# Minibinder design against a bacterial gluconolactonase

The binder covered a patch of β-strands and neighbouring loops on a bacterial gluconolactonase, where aliphatic and aromatic side chains lay beside several arginines. Nothing was tested at the bench: all structures and effects on binding were predicted by a model.

Target sequence, possibly a single domain: MVNGRDFAKLEFGVPDGLRVDAKGHVWCSGGEAVHVFHPDGTLLGRIRVPEEVANLCFGGPRGNRLFIAATTSVYAIYVNAKAPS

Starting binder, 64 residues: MISVEIVNKGGKIIQNSTTKDEKPSDEELERIMEEYEEKYPDMDLLILIVEEEGKYKIIFVAFN

This is the structural model for those sequences.
């Protein structure tokens, strides 16, 4: 899909996994990063990770821990976001 | 090393980080995140807490 009504386009990397948080932001793997999009598809920023990211998920007892599955490692960070209820 | 990169569209960016020696509890992390959200209610926020070498780095970015 090249043009049209796409939600968003990555500037680099190939999307492999994504999660939507409780506020509607989209967190998407691509290259050595997790790309974070506003619900309207606007790219807000990236979490840079030192290797290719394959997948991600929200977890932890409060749902605010982002697990980032990369090439050789799983990174875990706390974020100001959580999975929907 | 994990870091944050913000796409700026000509707006304001407030970026900060601090390091703590001890792992915050889940309740303390929630309070920290709520505190930043209350301080900047009209901006987009990205707050990360990253463990590096036994210390905890809080990366805060507010932008509009």
């Amino acid at each position: 899909m090249v043009n049209g009504r796409d939600f968003a386009k990555l500037e680099f990397g190939v999307p492999d996994g994504l999660r939507v948080d409780a506020k509607g932001h989209v967190w998407c793997s691509g290259g050595e990063a997790v790309h974070v999009f506003h619900p309207d598809g606007t790219l807000l920023g990236r979490i840079r990770v030192p290797e290719e990211v394959a997948n991600l998920c929200f977890g932890g007892p409060r749902g605010n821990r982002l697990f980032i599955a990369a090439t050789t490692s799983v990174y875990a960070i706390y974020v100001n976001a959580k999975a929907p209820s | 090393m994990i870091s944050v990169e913000i796409v700026n569209k000509g707006g304001k960016i407030i970026q900060n980080s601090t390091t703590k020696d001890e792992k915050p509890s889940d309740e303390e992390l929630e309070r920290i995140m709520e505190e930043y959200e209350e301080k900047y209610p009209d901006m987009d926020l990205l707050i990360l807490i990253v463990e590096e070498e036994g210390k905890y780095k809080i990366i805060f970015v507010a932008f509009n």

All mutations were in the binder, and each round was compared with the running best, initially the starting design.

## Round 1

Glutamate 5 to threonine with isoleucine 47 to tyrosine was disfavored by the calculation. In the binder's first strand, Thr5 kept its backbone hydrogen bond to target Arg46 but, being uncharged, lost the salt bridges to target Arg46 and Arg48. Tyr47, in the third strand, reached target Val79, while some packing elsewhere disappeared.

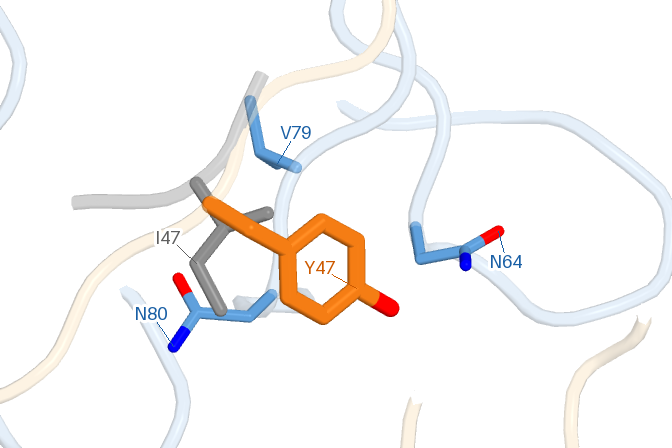
Isoleucine 47 to tyrosine near target Val79 and Asn80, with the old side chain gray, the new one orange and target residues blue. Each close-up shows one of several predicted models, with close polar atoms joined by dashes; the text goes by what most predictions agree on, which may be fewer bonds.

## Round 2

Isoleucine 47 to methionine and phenylalanine 63 to isoleucine together underperformed in silico. Met47 lacked its predecessor's hydrogen bonds and packing with target Asn80, possibly because the strand had loosened. Ile63, in the fourth strand, still lay against target Leu44.

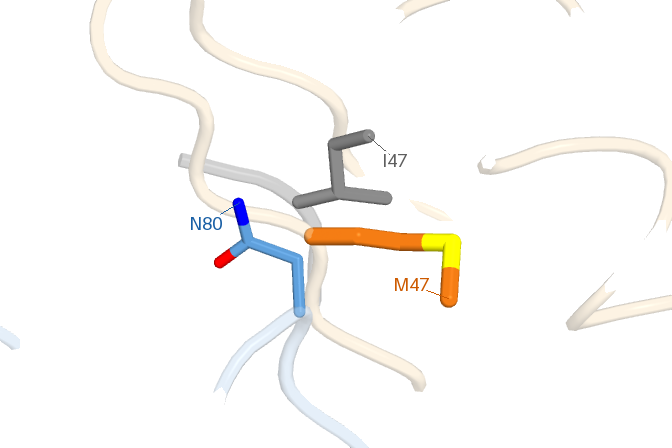
Isoleucine 47 to methionine beside target Asn80.

## Round 3

Isoleucine 2 to phenylalanine plus valine 4 to glutamine was predicted to impair binding severely. Binder Ile2 had rested on target Tyr75, whereas binder Val4 had only grazed target Arg46. The model could not place the mutant reliably, leaving the cause unclear.

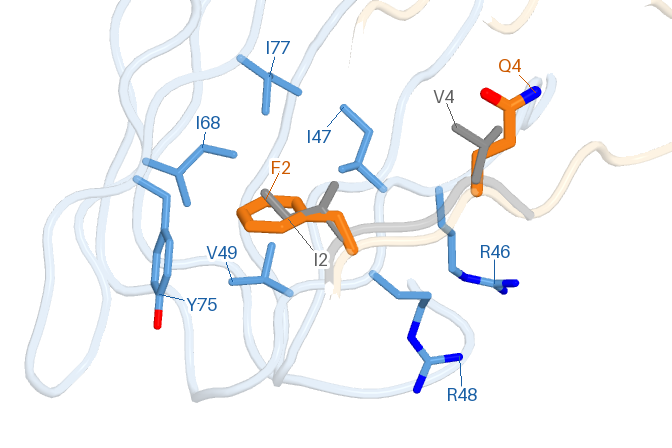
Isoleucine 2 to phenylalanine and valine 4 to glutamine near target Arg46, Ile47 and Tyr75.

## Round 4

Methionine 33 to asparagine with leucine 48 to glutamine was strongly disfavored by the calculation. Met33, in the binder's helix, had covered target Tyr78, Val79 and Asn80, and binder Leu48 had met target Ile47 and Ile77. No dependable binding arrangement emerged, plausibly because polar amides suited this largely hydrophobic surface poorly.

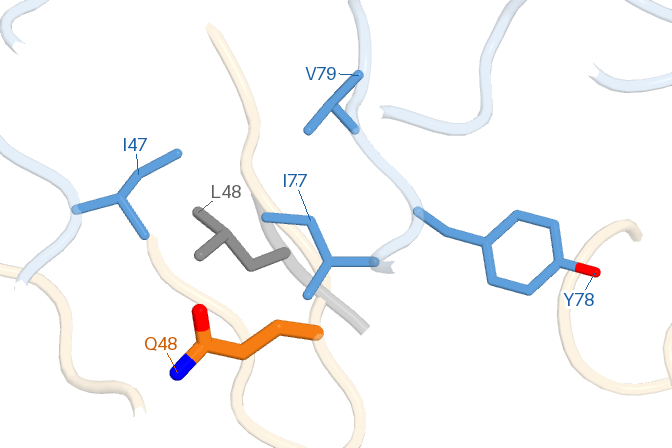
Leucine 48 to glutamine near target Ile47 and Ile77.

## Round 5

Isoleucine 6 to proline and aspartate 44 to leucine outperformed the start in silico by a wide margin, and both were carried forward. Binder position 6 stayed peripheral. In the third strand, Asp44 had made little contact, but its replacement packed against target His25 and Trp27, rings that probably suited leucine better than a carboxylate.

Binder Asn8 also gained a backbone hydrogen bond to target Leu44, while binder Ile47 lost its bonds to target Asn80. With the interface rearranged, neither mutation could be credited alone.

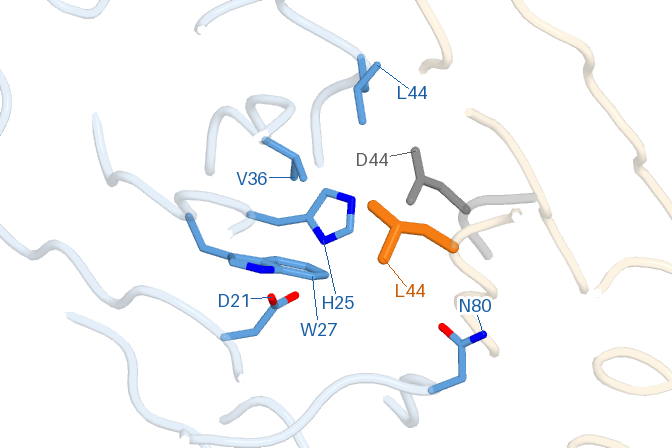
Aspartate 44 to leucine near target His25 and Trp27, with the old binder laid onto the new pose.

## Round 6

The calculation strongly disfavored glutamate 37 to isoleucine combined with phenylalanine 63 to tyrosine. On the binder's helix, Ile37 still touched target Asn80 but could not reproduce the glutamate's hydrogen bond. Binder Tyr63 kept the packing on target Leu44 and Gly45, though its hydroxyl may have been unwelcome there.

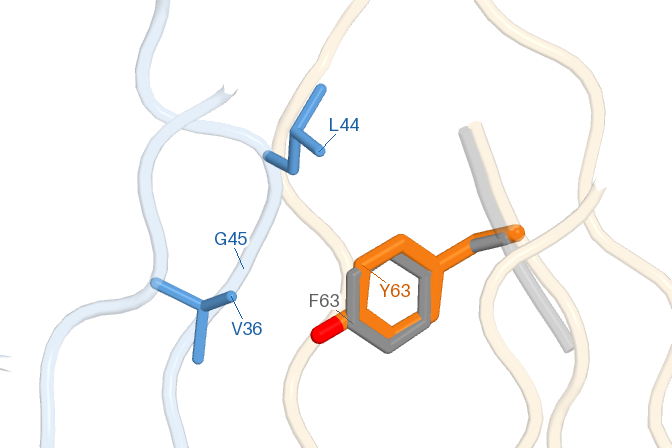
Phenylalanine 63 to tyrosine near target Val36, Leu44 and Gly45.

## Round 7

Aspartate 26 to glutamate with glutamate 30 to asparagine, both in the helix, was predicted to improve binding and became the running best. The longer Glu26 exchanged a hydrogen bond to target Tyr78 for packing on that ring and target Pro61. Binder Asn30 preserved the contact with target Arg62 and the hydrogen bond to target Asn64. A new salt bridge from binder Glu34 to target Arg62 may have contributed.

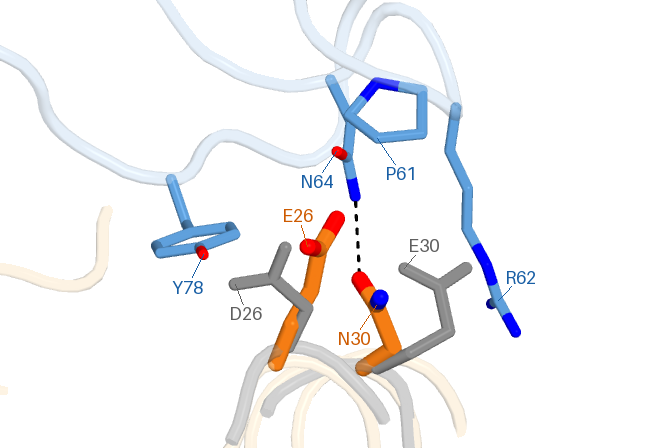
Aspartate 26 to glutamate and glutamate 30 to asparagine near target Pro61, Arg62, Asn64 and Tyr78.

## Round 8

Glutamate 26 to phenylalanine plus leucine 44 to phenylalanine underperformed badly in silico. Both rings touched more of the target: Phe26 added target Arg62, and Phe44 added target Val36 and Leu44. However, binder Asn8 lost its backbone hydrogen bond and binder Ile2 left target Ile47, suggesting that the bulk displaced the binder's N-terminal segment.

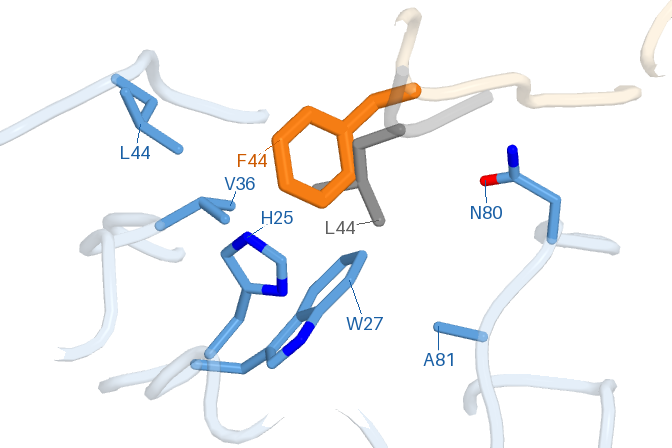
Leucine 44 to phenylalanine near target His25, Trp27, Val36 and Leu44.

## Round 9

Glutamate 5 to aspartate with asparagine 64 to isoleucine was predicted to weaken binding greatly. The shorter Asp5 kept the salt bridge to target Arg48 but not to target Arg46, so reach seemed to matter as well as charge. Binder Val7 and Asn8 also lost contacts with target Leu44. The binder's terminal position 64 remained marginal to the interface.

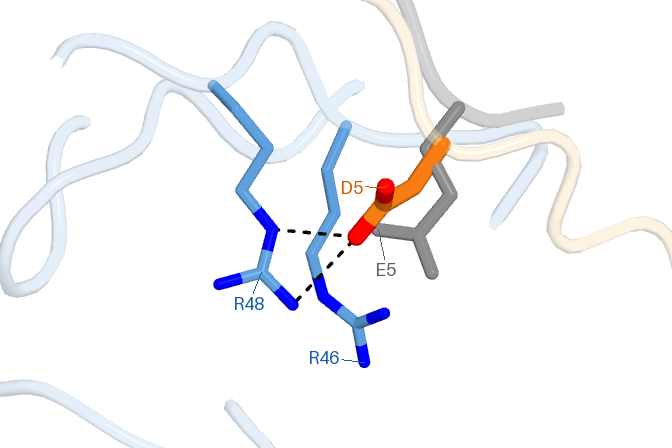
Glutamate 5 to aspartate beside target Arg46 and Arg48.

## Round 10

Glutamate 26 to leucine and asparagine 30 to glutamine left predicted binding about the same and were not kept. Binder Leu26 stayed on target Tyr78 and gained a backbone hydrogen bond to target Arg62. That may have offset the loss of binder position 30's hydrogen bond to target Asn64 and of binder Glu34's salt bridge.

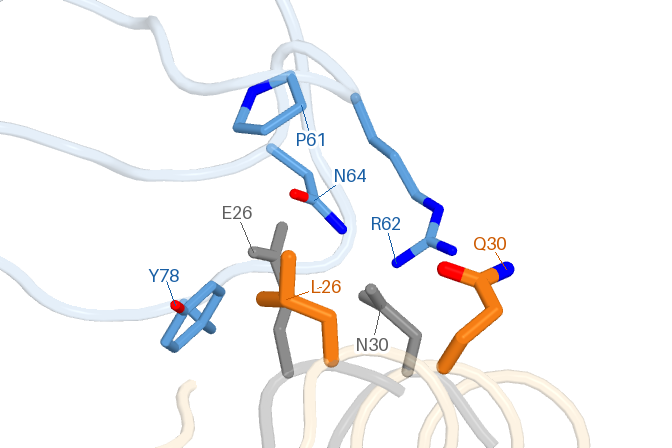
Glutamate 26 to leucine and asparagine 30 to glutamine near target Pro61, Arg62, Asn64 and Tyr78.

## Round 11

Asparagine 30 to tyrosine with leucine 44 to serine was heavily disfavored by the calculation. Binder Tyr30 still touched target Arg62 and hydrogen-bonded to target Asn64. The small, polar Ser44 gave up the packing on target His25 and Trp27, and contacts reverted partly to the starting pattern, making serine the likelier cause.

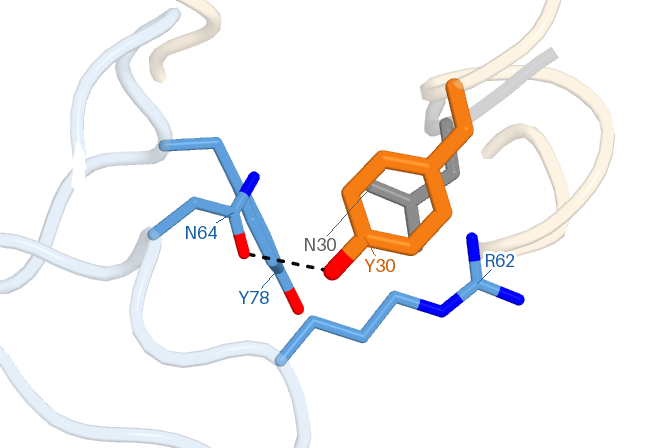
Asparagine 30 to tyrosine near target Arg62, Asn64 and Tyr78.

## Round 12

The calculation was essentially indifferent to serine 3 to glutamate plus glutamate 34 to aspartate, and the running best stood. Binder position 3 held target Arg48 through the backbone, which either side chain allowed. Binder Asp34, though shorter, maintained the salt bridge to target Arg62.

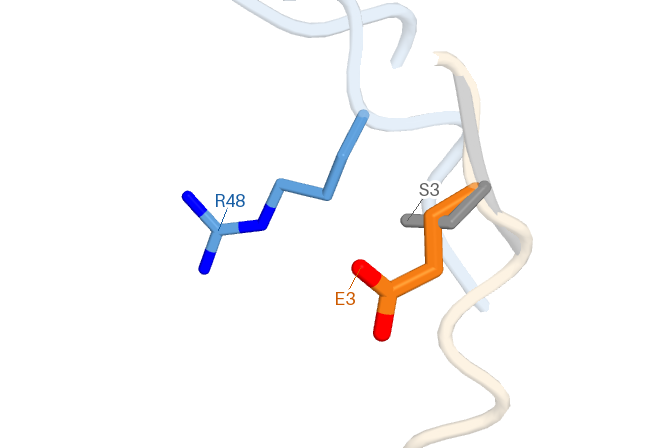
Serine 3 to glutamate beside target Arg48.

## Round 13

Leucine 44 to methionine with phenylalanine 63 to tyrosine underperformed in silico. Binder Met44 remained against target His25 and Trp27, while binder Tyr63 kept target Leu44 but lost target Gly45. Tyrosine had also accompanied the loss in round 6, though in neither round was it tried alone.

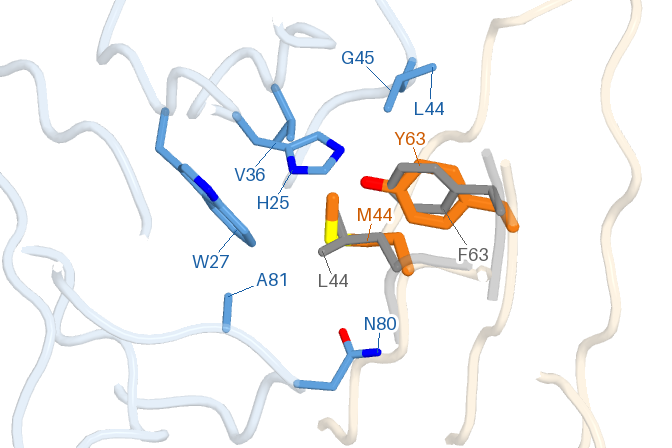
Leucine 44 to methionine and phenylalanine 63 to tyrosine near target His25, Trp27, Leu44 and Gly45.

## Round 14

Leucine 46 to isoleucine and isoleucine 47 to valine were favored by the calculation and joined the running best. Binder Ile46 stayed on target Ile47 and traded target Ile77 and Val79 for target Trp27. Binder Val47 retained the backbone hydrogen bond that its position now made to target Tyr78. An added β-branched residue may have steadied the third strand, but the contacts offered no clear explanation.

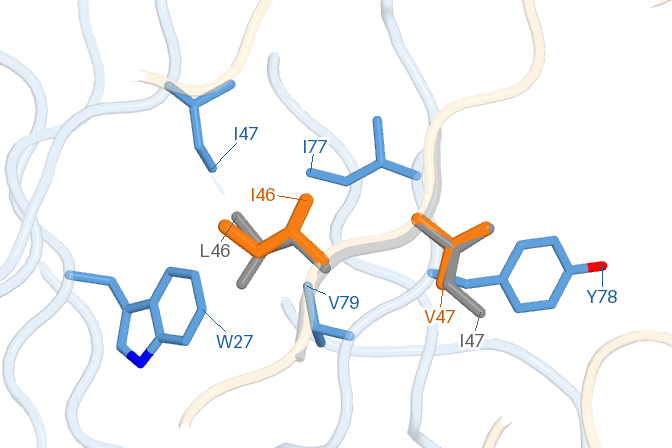
Leucine 46 to isoleucine and isoleucine 47 to valine near target Trp27, Ile47 and Tyr78.

## Round 15

Valine 4 to threonine with methionine 43 to leucine performed much like the running best in silico and was set aside. Binder position 4 still only brushed target Arg46, and binder loop position 43 bonded to target Asn80 through its backbone, so neither side chain appeared to contribute much.

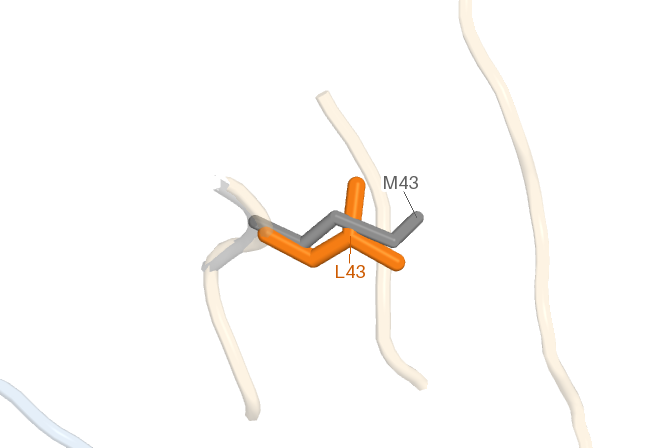
Methionine 43 to leucine, with no target residue close enough to be drawn.

## Round 16

Isoleucine 2 to histidine plus glutamate 26 to isoleucine was predicted to impair binding. The more polar His2 left target Ile47 and Tyr75 for target Val49. Binder Ile26 lost target Pro61 and scarcely reached target Tyr78, perhaps because it branched closer to the backbone than glutamate or leucine.

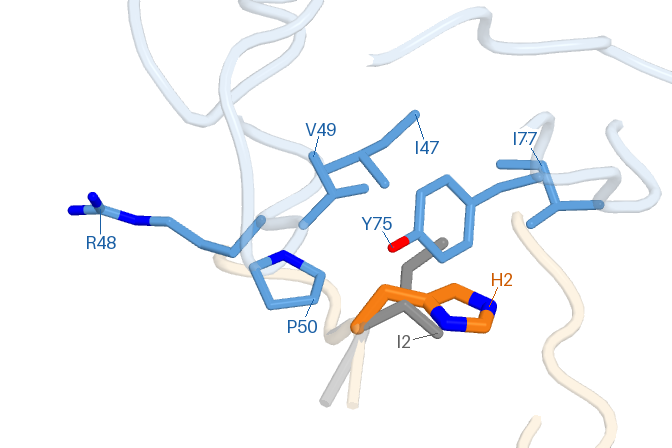
Isoleucine 2 to histidine near target Ile47, Val49 and Tyr75.

## Round 17

Valine 7 to serine with isoleucine 46 to lysine fell far behind the running best in silico. Binder Ser7, in a loop, kept its backbone bond to target Leu44 and added a hydrogen bond to the backbone of target Leu43. Binder Lys46 abandoned target Trp27 and Ile47, probably because its charge was ill suited to burial there, and binder Asn8 lost its hold on target Leu44.

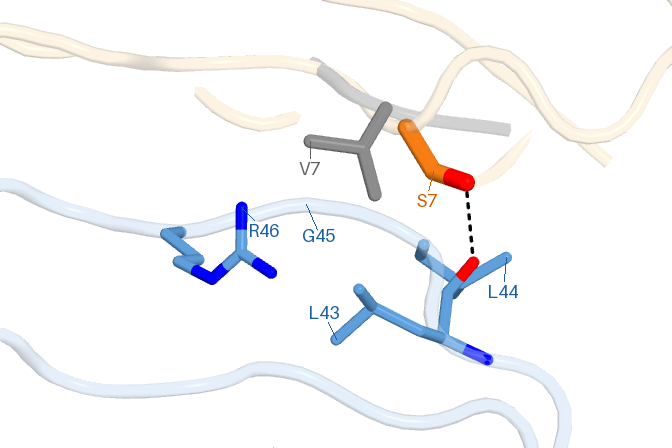
Valine 7 to serine near target Leu43, Leu44 and Gly45.

## The best design

The round 14 design was the overall best, carrying Pro6, Glu26, Asn30, Leu44, Ile46 and Val47. It far outperformed the start in silico, and its interface was predicted with confidence.

Final sequence: MISVEPVNKGGKIIQNSTTKDEKPSEEELNRIMEEYEEKYPDMLLIVLIVEEEGKYKIIFVAFN

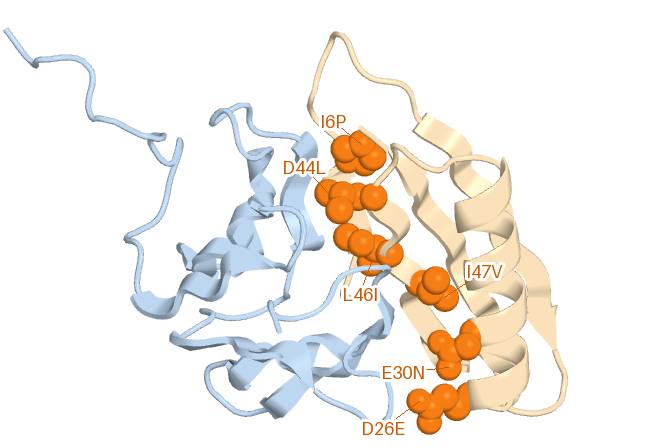
The whole final complex, with the target pale blue, the binder pale orange and side chains differing from the start as orange spheres.

## What the target wanted

The predictions favored backbone pairing along two target segments: binder positions 3, 5, 7 and 8 with target Leu44, Arg46 and Arg48, and binder positions 45 and 47 with target Asn80 and Tyr78. They favored medium-sized aliphatic side chains at binder positions 2, 44, 46 and 48, covering target Trp27, Val36, Ile47, Tyr75 and Ile77, supported by binder Met33 and Phe63.

Around that core, they favored glutamate at binder position 5 to reach target Arg46 and Arg48, an acid at 34 facing target Arg62, and a hydrogen-bonding side chain at 37 for target Asn80. At binder position 26, glutamate or leucine could cover target Tyr78.

Since mutations always came in pairs, the warnings were inferences. The predictions argued against polar or charged residues in the hydrophobic core, phenylalanine at binder position 44, tyrosine at 63, and shortening or neutralizing binder Glu5.